Scientist: The target is a tautomerase family protein from Parvibium lacunae: MMMALVRVDFHESRPPDFQEKIGEIITQVMREVLKVPDAENYVIAEAHSHTAVCHQPGVLDDAQRAQIVFIQITLNQGRTTDLKQAFYAELKQRMQEQLGVSTSAIYINLVEVDRANWAFA

The starting nanobody, numbered sequentially along its chain, is: QVQLQESGGGLVQAGGSLRLSCAASGSISSANTVGWYRQAPGKQREFVAISTRHRKFYAGSVKGRFTISRDNAKNTVYLQMNSLEPEDTAVYYCNVFLNKEDYWGQGTQVTVSA

Predicted complex (target, then binder):
Amino acid sequence: MMMALVRVDFHESRPPDFQEKIGEIITQVMREVLKVPDAENYVIAEAHSHTAVCHQPGVLDDAQRAQIVFIQITLNQGRTTDLKQAFYAELKQRMQEQLGVSTSAIYINLVEVDRANWAFA
Amino acid sequence: QVQLQESGGGLVQAGGSLRLSCAASGSISSANTVGWYRQAPGKQREFVAISTRHRKFYAGSVKGRFTISRDNAKNTVYLQMNSLEPEDTAVYYCNVFLNKEDYWGQGTQVTVSA
């Protein structure tokens, strides 16, 4: 059973349909590249106010904060480094093409866990 | 809906080459992603090569030796396998992602003798 939990966090200035579109793109690439089925993929996408992104003074300006997209995906371990690199590259490319998100603004973190660490399936 | 049939497998001596073909029963021109996977006895199916509309990705163990390609006019996906090693012995499966669905072939055996 392939289980995945996705958090997508971005600035509230993104277009009104950004939340739906980015979730759809992430899910498609996860299915195509990582082979995670839609029925086992849970996505939460949330817009945040400007002050929710906390950084040390001088690290990011207001424009940079408005552009950042954080994507954290918890999934089962076992995928190779090469497959994960393919996933990052393809996801970033599609986000740029379809949503106009700069690839330098996209932060992706895979959190790999043991199958035993899930309790809802 | 779409059926996939692999061919081109067989027995080959180490250092040799094979070209696998995957014929689709319908058009694959709109498929975003095509790929080849393999499964050795007692192991899980593993990624070998993936071609998206942007670029090609390969498992580290086959980089420089294998090349994925496709011919949309013939509805066929290929895997050129050069410099074959005994560790490449496996059943090779074609994969096409089309219309939000994954399609898989039945597999073709590749056996590389020392």

Colleague: Every structure and binding effect discussed here is computed, not measured.

Scientist: What does the binder change p.Phe57Tyr do in CDR2?

Colleague: It is predicted to stabilize the complex and becomes the current lead. The ring still rests on the target's helical Ala86 and Ala89, but now also meets Glu90 and hydrogen-bonds to its backbone and side chain. Those bonds probably explain the gain.

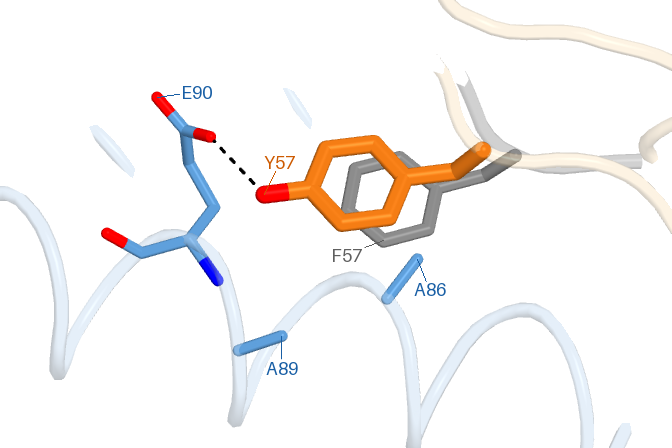
The p.Phe57Tyr change is shown with the old side chain gray, the new one orange, and target Ala86, Ala89 and Glu90 blue. The close-ups each come from a single predicted structure, whose polar contacts are dashed; the text counts only contacts that most of the models share.

Scientist: And p.Tyr57Ile at the same position?

Colleague: That ranks lower. Isoleucine reaches only target Ala86, losing Ala89 and the bonds to Glu90. Despite new contacts elsewhere, a short branched chain seems a poor substitute for a broad ring.

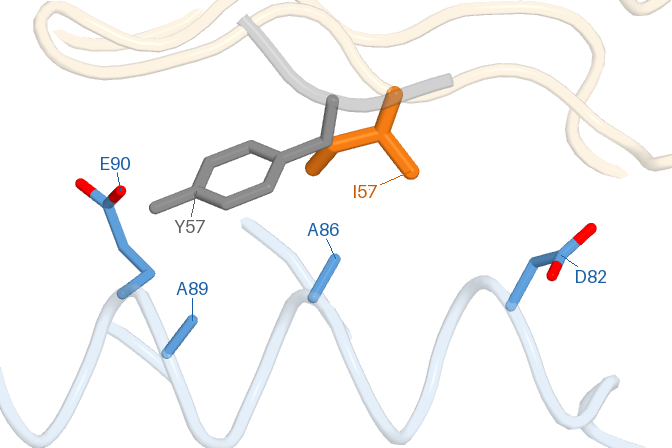
The p.Tyr57Ile change appears beside target Asp82, Ala86, Ala89 and Glu90.

Scientist: What about p.His54Ser and p.Tyr57Phe in CDR2, with p.Phe97Asp in CDR3?

Colleague: Together they are expected to hurt. Ser54 hydrogen-bonds to target Gln93, giving up histidine's bonds to Glu90 and Glu97, while Phe57 keeps tyrosine's packing without its hydrogen bonds. Asp97 forms a salt bridge with target Arg31 but sits near the similarly charged Glu32. This trial cannot separate their effects.

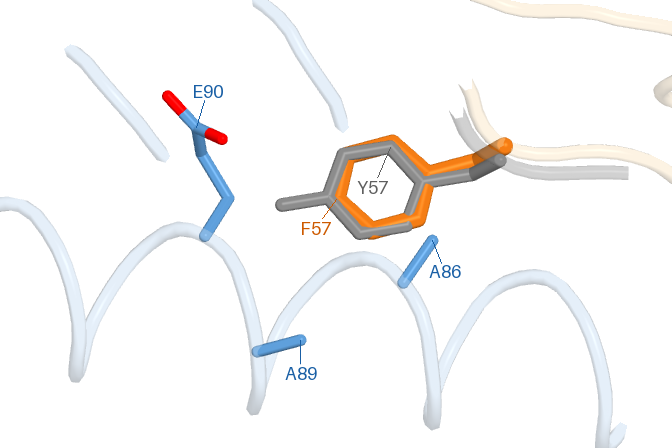
The p.Tyr57Phe change is drawn against target Ala86, Ala89 and Glu90.

Scientist: How do p.Ile50Arg, p.His54Tyr and p.Phe97Ile fare in those same loops?

Colleague: By the model, that design is far less likely to bind. No reliable pose emerges, so its contacts are unknown. In the current lead, Ile50 lies near the target's hydrophobic Val33 and Leu83, perhaps an awkward place for arginine, but any of the three changes could be responsible.

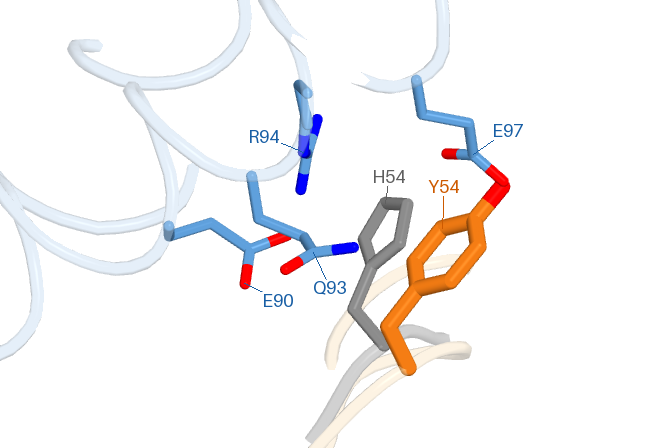
The variant carrying p.His54Tyr is laid onto the earlier pose beside target Glu90, Gln93, Arg94 and Glu97.

Scientist: What happens with p.Glu101Asp in CDR3?

Colleague: The ranking hardly moves, and the change is not kept. Glutamate only grazes target Arg31, and the shorter aspartate has no lasting contact, so there seems little to lose.

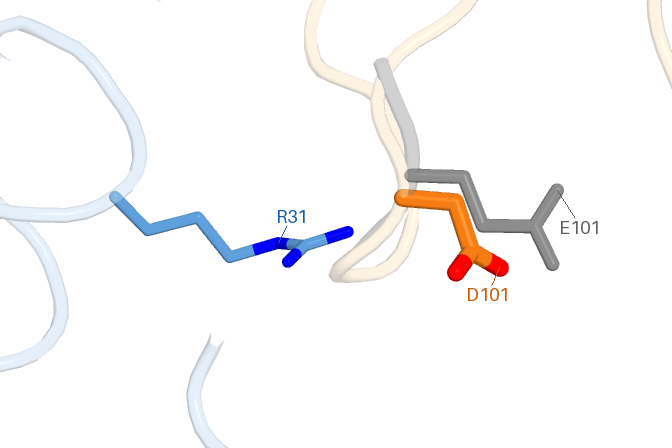
The p.Glu101Asp change is shown near target Arg31.

Scientist: Back in CDR2, what does p.Tyr57Asp do?

Colleague: It is predicted to destabilize the complex greatly. Aspartate touches only target Ala86, and binder His54 loses contact with target Arg94. Besides removing the ring, the change probably brings an unwelcome negative charge near target Glu90.

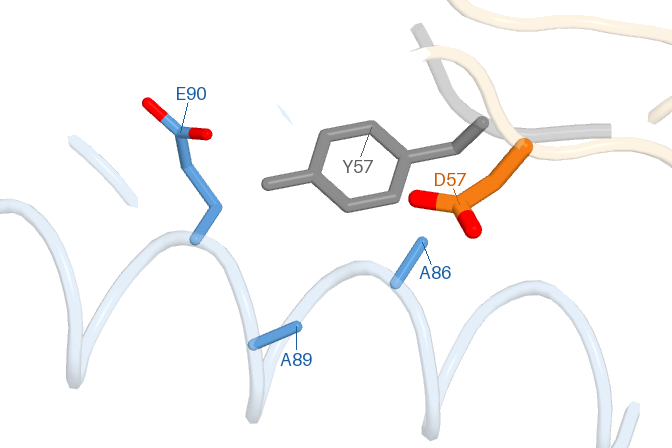
Target Ala86, Ala89 and Glu90 are drawn around p.Tyr57Asp.

Scientist: And a charge reversal in CDR3, p.Glu101Lys?

Colleague: It ranks about level, so Glu101 stays. Lysine finds no steady partner, although binder Asn32 gains a hydrogen bond to target Glu32. Position 101 appears to tolerate either charge.

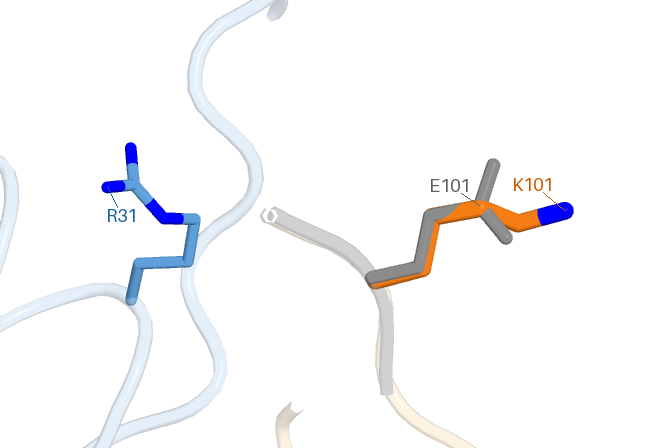
The p.Glu101Lys change appears with target Arg31.

Scientist: What comes of p.Ala59His in CDR2?

Colleague: It is expected neither to help nor to hurt, and is set aside. Alanine brushes target Asp82, and the larger histidine merely brushes Thr80 as well, suggesting a peripheral position.

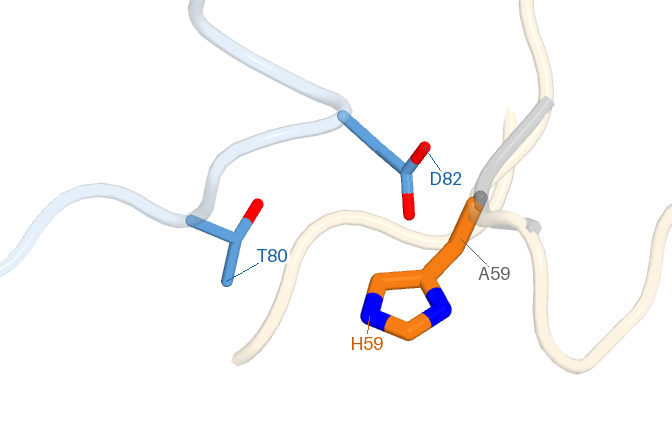
The p.Ala59His change is drawn beside target Thr80 and Asp82.

Scientist: How about p.Ile50Met?

Colleague: The rank is essentially unchanged, and Ile50 remains. Flexible methionine settles against target Val33, which isoleucine only skims, but that closer contact brings no clear predicted benefit.

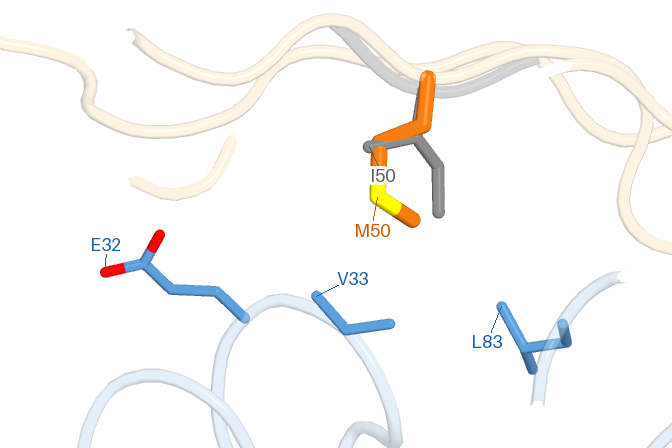
The p.Ile50Met change is shown with target Glu32, Val33 and Leu83.

Scientist: What about p.Lys100Arg, which keeps the charge in CDR3?

Colleague: Predicted stability stays about the same, so the current lead stands. A backbone hydrogen bond with target Arg31 gives way to a salt bridge with target Asp38. The new arginine also lies near Arg31's positive charge, so gains and costs may cancel.

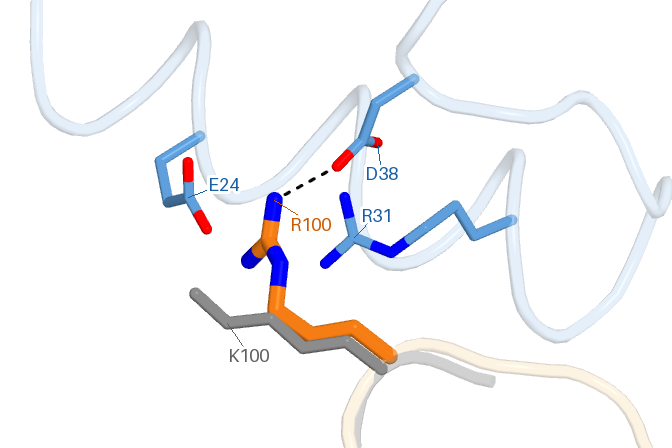
Target Glu24, Arg31 and Asp38 accompany p.Lys100Arg.

Scientist: How does the combination of p.Arg55Leu and p.Tyr57Phe in CDR2 with p.Asp102Glu in CDR3 do?

Colleague: It ranks higher, and all three changes enter the current lead. Where Arg55 hardly reaches the target, Leu55 lies against its Ala89 and Gln93, plausibly extending the nonpolar contact beside Phe57. That ring keeps its packing but loses tyrosine's hydrogen bonds. Glu102 retains the salt bridge to target Lys35 and drops the one to Arg31, while binder Tyr37 gains packing and a hydrogen bond with that lysine. No single change can take the credit.

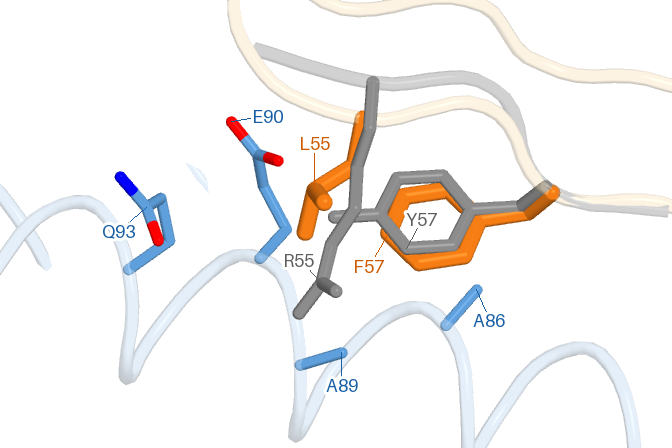
The p.Tyr57Phe and p.Arg55Leu changes appear with target Ala86, Ala89, Glu90 and Gln93.

Scientist: From there, what does p.Phe57Leu do?

Colleague: It is expected to hurt. Leucine keeps target Ala86 but trades Ala89 and Glu90 for Asp82 and Leu83. Nearby contacts shift too, with binder Phe47 losing target Asp82 and binder Leu55 exchanging target Gln93 for Glu90. As with isoleucine, hydrophobicity alone apparently cannot replace the ring.

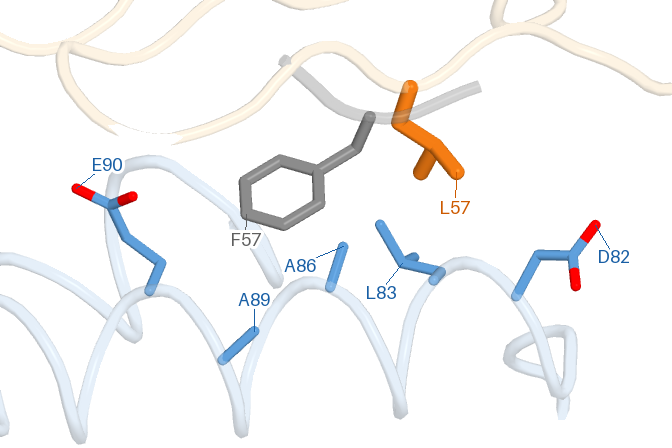
The p.Phe57Leu change is drawn with target Asp82, Leu83, Ala86, Ala89 and Glu90.

Scientist: And p.Thr52Glu, also in CDR2?

Colleague: The model makes that design much less likely to bind and cannot place it with confidence. Threonine nestles against target Glu90 and hydrogen-bonds to it. A longer, negative side chain could both crowd and repel that partner.

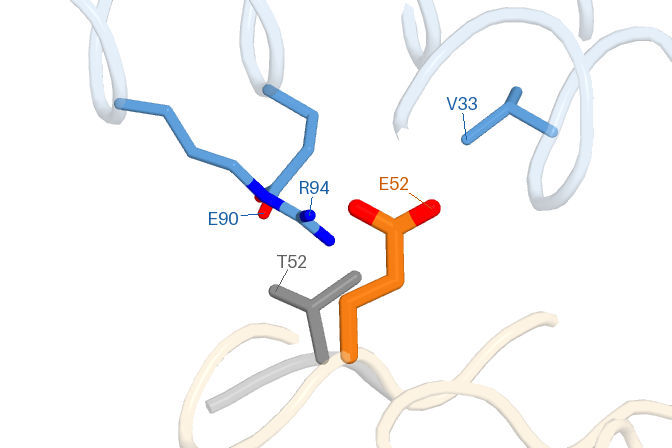
The p.Thr52Glu change is shown near target Val33, Glu90 and Arg94.

Scientist: What about p.His54Arg, two residues along?

Colleague: This is predicted to stabilize the complex and joins the current lead. Contact with target Gln93 persists, while the hydrogen bond to Glu97 becomes a salt bridge. Arginine's reach and dependable positive charge probably suit that acidic spot on the helix.

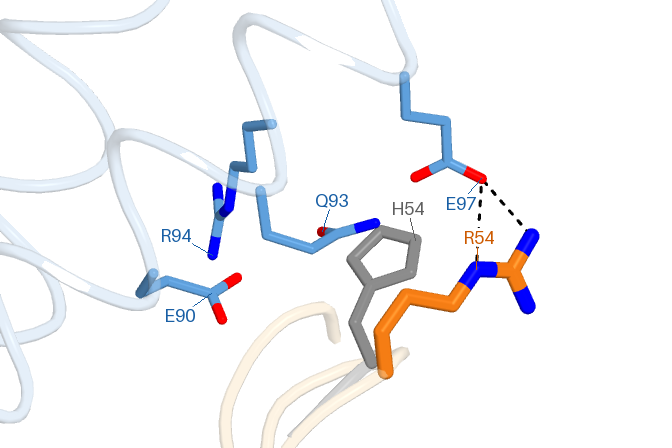
Target Glu90, Gln93, Arg94 and Glu97 are drawn around p.His54Arg.

Scientist: How does p.Ile50Val compare?

Colleague: It ranks far lower. Valine loses isoleucine's faint contacts with target Val33 and Leu83. Elsewhere, binder Thr33 and Tyr37 lose hydrogen bonds to target Arg94 and Lys35 respectively, and binder Arg54 leaves target Gln93. Ile50 may support the wider fit, though its own contacts do not explain so large an effect.

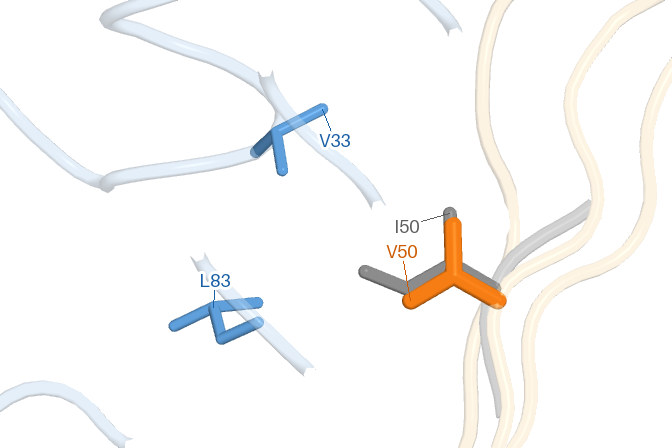
The p.Ile50Val change appears beside target Val33 and Leu83.

Scientist: What happens with one change in each CDR, p.Asn32Arg, p.Thr52Leu and p.Phe97Gln?

Colleague: The set is expected to hurt badly, and yields no trustworthy pose. Leucine lacks threonine's hydroxyl for bonding to target Glu90, and glutamine replaces the ring lying against target Arg31, Glu32 and Lys35. Arginine adds bulk and charge where Asn32 lightly touches target Glu32 and Arg94. Each could contribute.

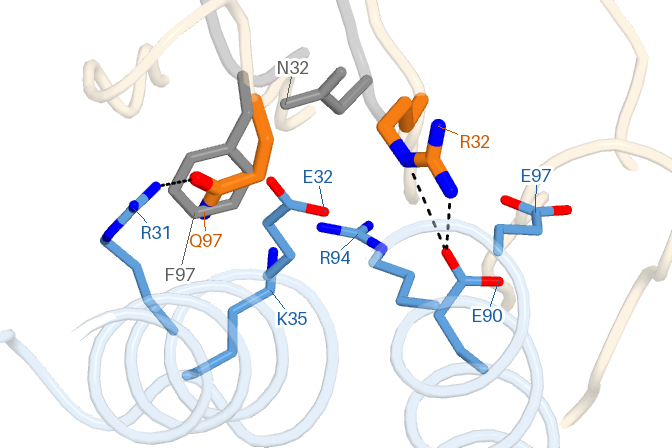
The p.Phe97Gln and p.Asn32Arg changes are shown with target Arg31, Glu32, Lys35, Glu90, Arg94 and Glu97.

Scientist: And p.Thr52Ile alone?

Colleague: It is predicted to destabilize the complex severely, again without a dependable pose. Isoleucine branches like threonine but is larger and has no hydroxyl for target Glu90. Together with the glutamate result, this suggests that the position needs small size, the hydroxyl, or both.

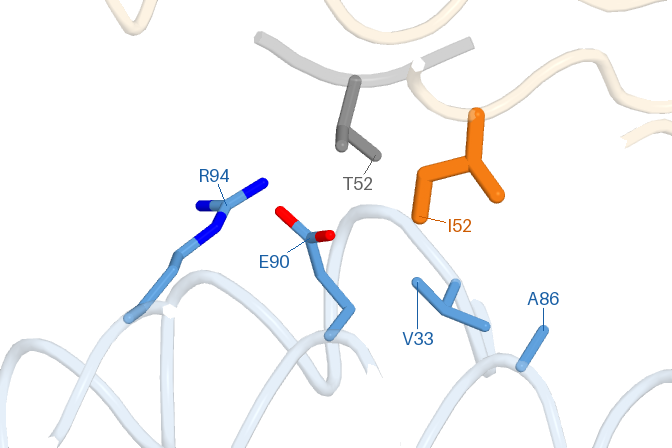
The p.Thr52Ile change is drawn with target Val33, Ala86, Glu90 and Arg94.

Scientist: Which design ranks highest overall?

Colleague: The one carrying p.His54Arg, p.Arg55Leu and p.Asp102Glu, with position 57 back at phenylalanine. It ranks far higher than the start, and its predicted interface is confident.

Its sequence is: QVQLQESGGGLVQAGGSLRLSCAASGSISSANTVGWYRQAPGKQREFVAISTRRLKFYAGSVKGRFTISRDNAKNTVYLQMNSLEPEDTAVYYCNVFLNKEEYWGQGTQVTVSA

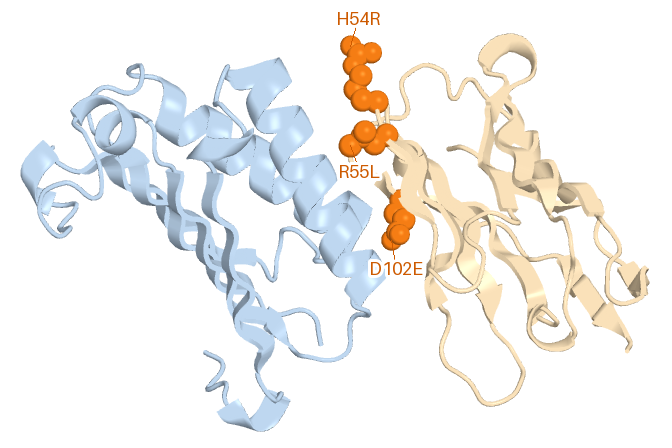
The whole final complex shows the target in pale blue and the binder in pale orange, with side chains that differ from the start as orange spheres.

Scientist: So what does this target want from a binder?

Colleague: Along the target's helical stretch from Asp82 to Glu97, the predictions favor an aromatic ring at binder position 57 over Ala86 and Ala89, a small hydroxyl-bearing threonine at 52 facing Glu90, and arginine at 54 pairing with Glu97. Leucine at 55 adds packing, and glutamate at 102 pairs with the target's loop residue Lys35, though these two are supported only in combination. Position 50 accepts isoleucine or methionine.

In the modelled complex, binder Tyr37 and Asn95 also hydrogen-bond to target Lys35, and binder Phe97 covers target Arg31, Glu32 and Lys35. Binder Thr33 bonds to target Glu32 and Arg94, while framework Phe47 and Gly60 meet target Asp82. No trial isolates those contributions.

The predictions argue against aliphatic or acidic replacements for the binder's ring at 57, larger side chains at 52, and shortening 50 to valine. The changes tried at binder positions 59, 100 and 101 make little predicted difference.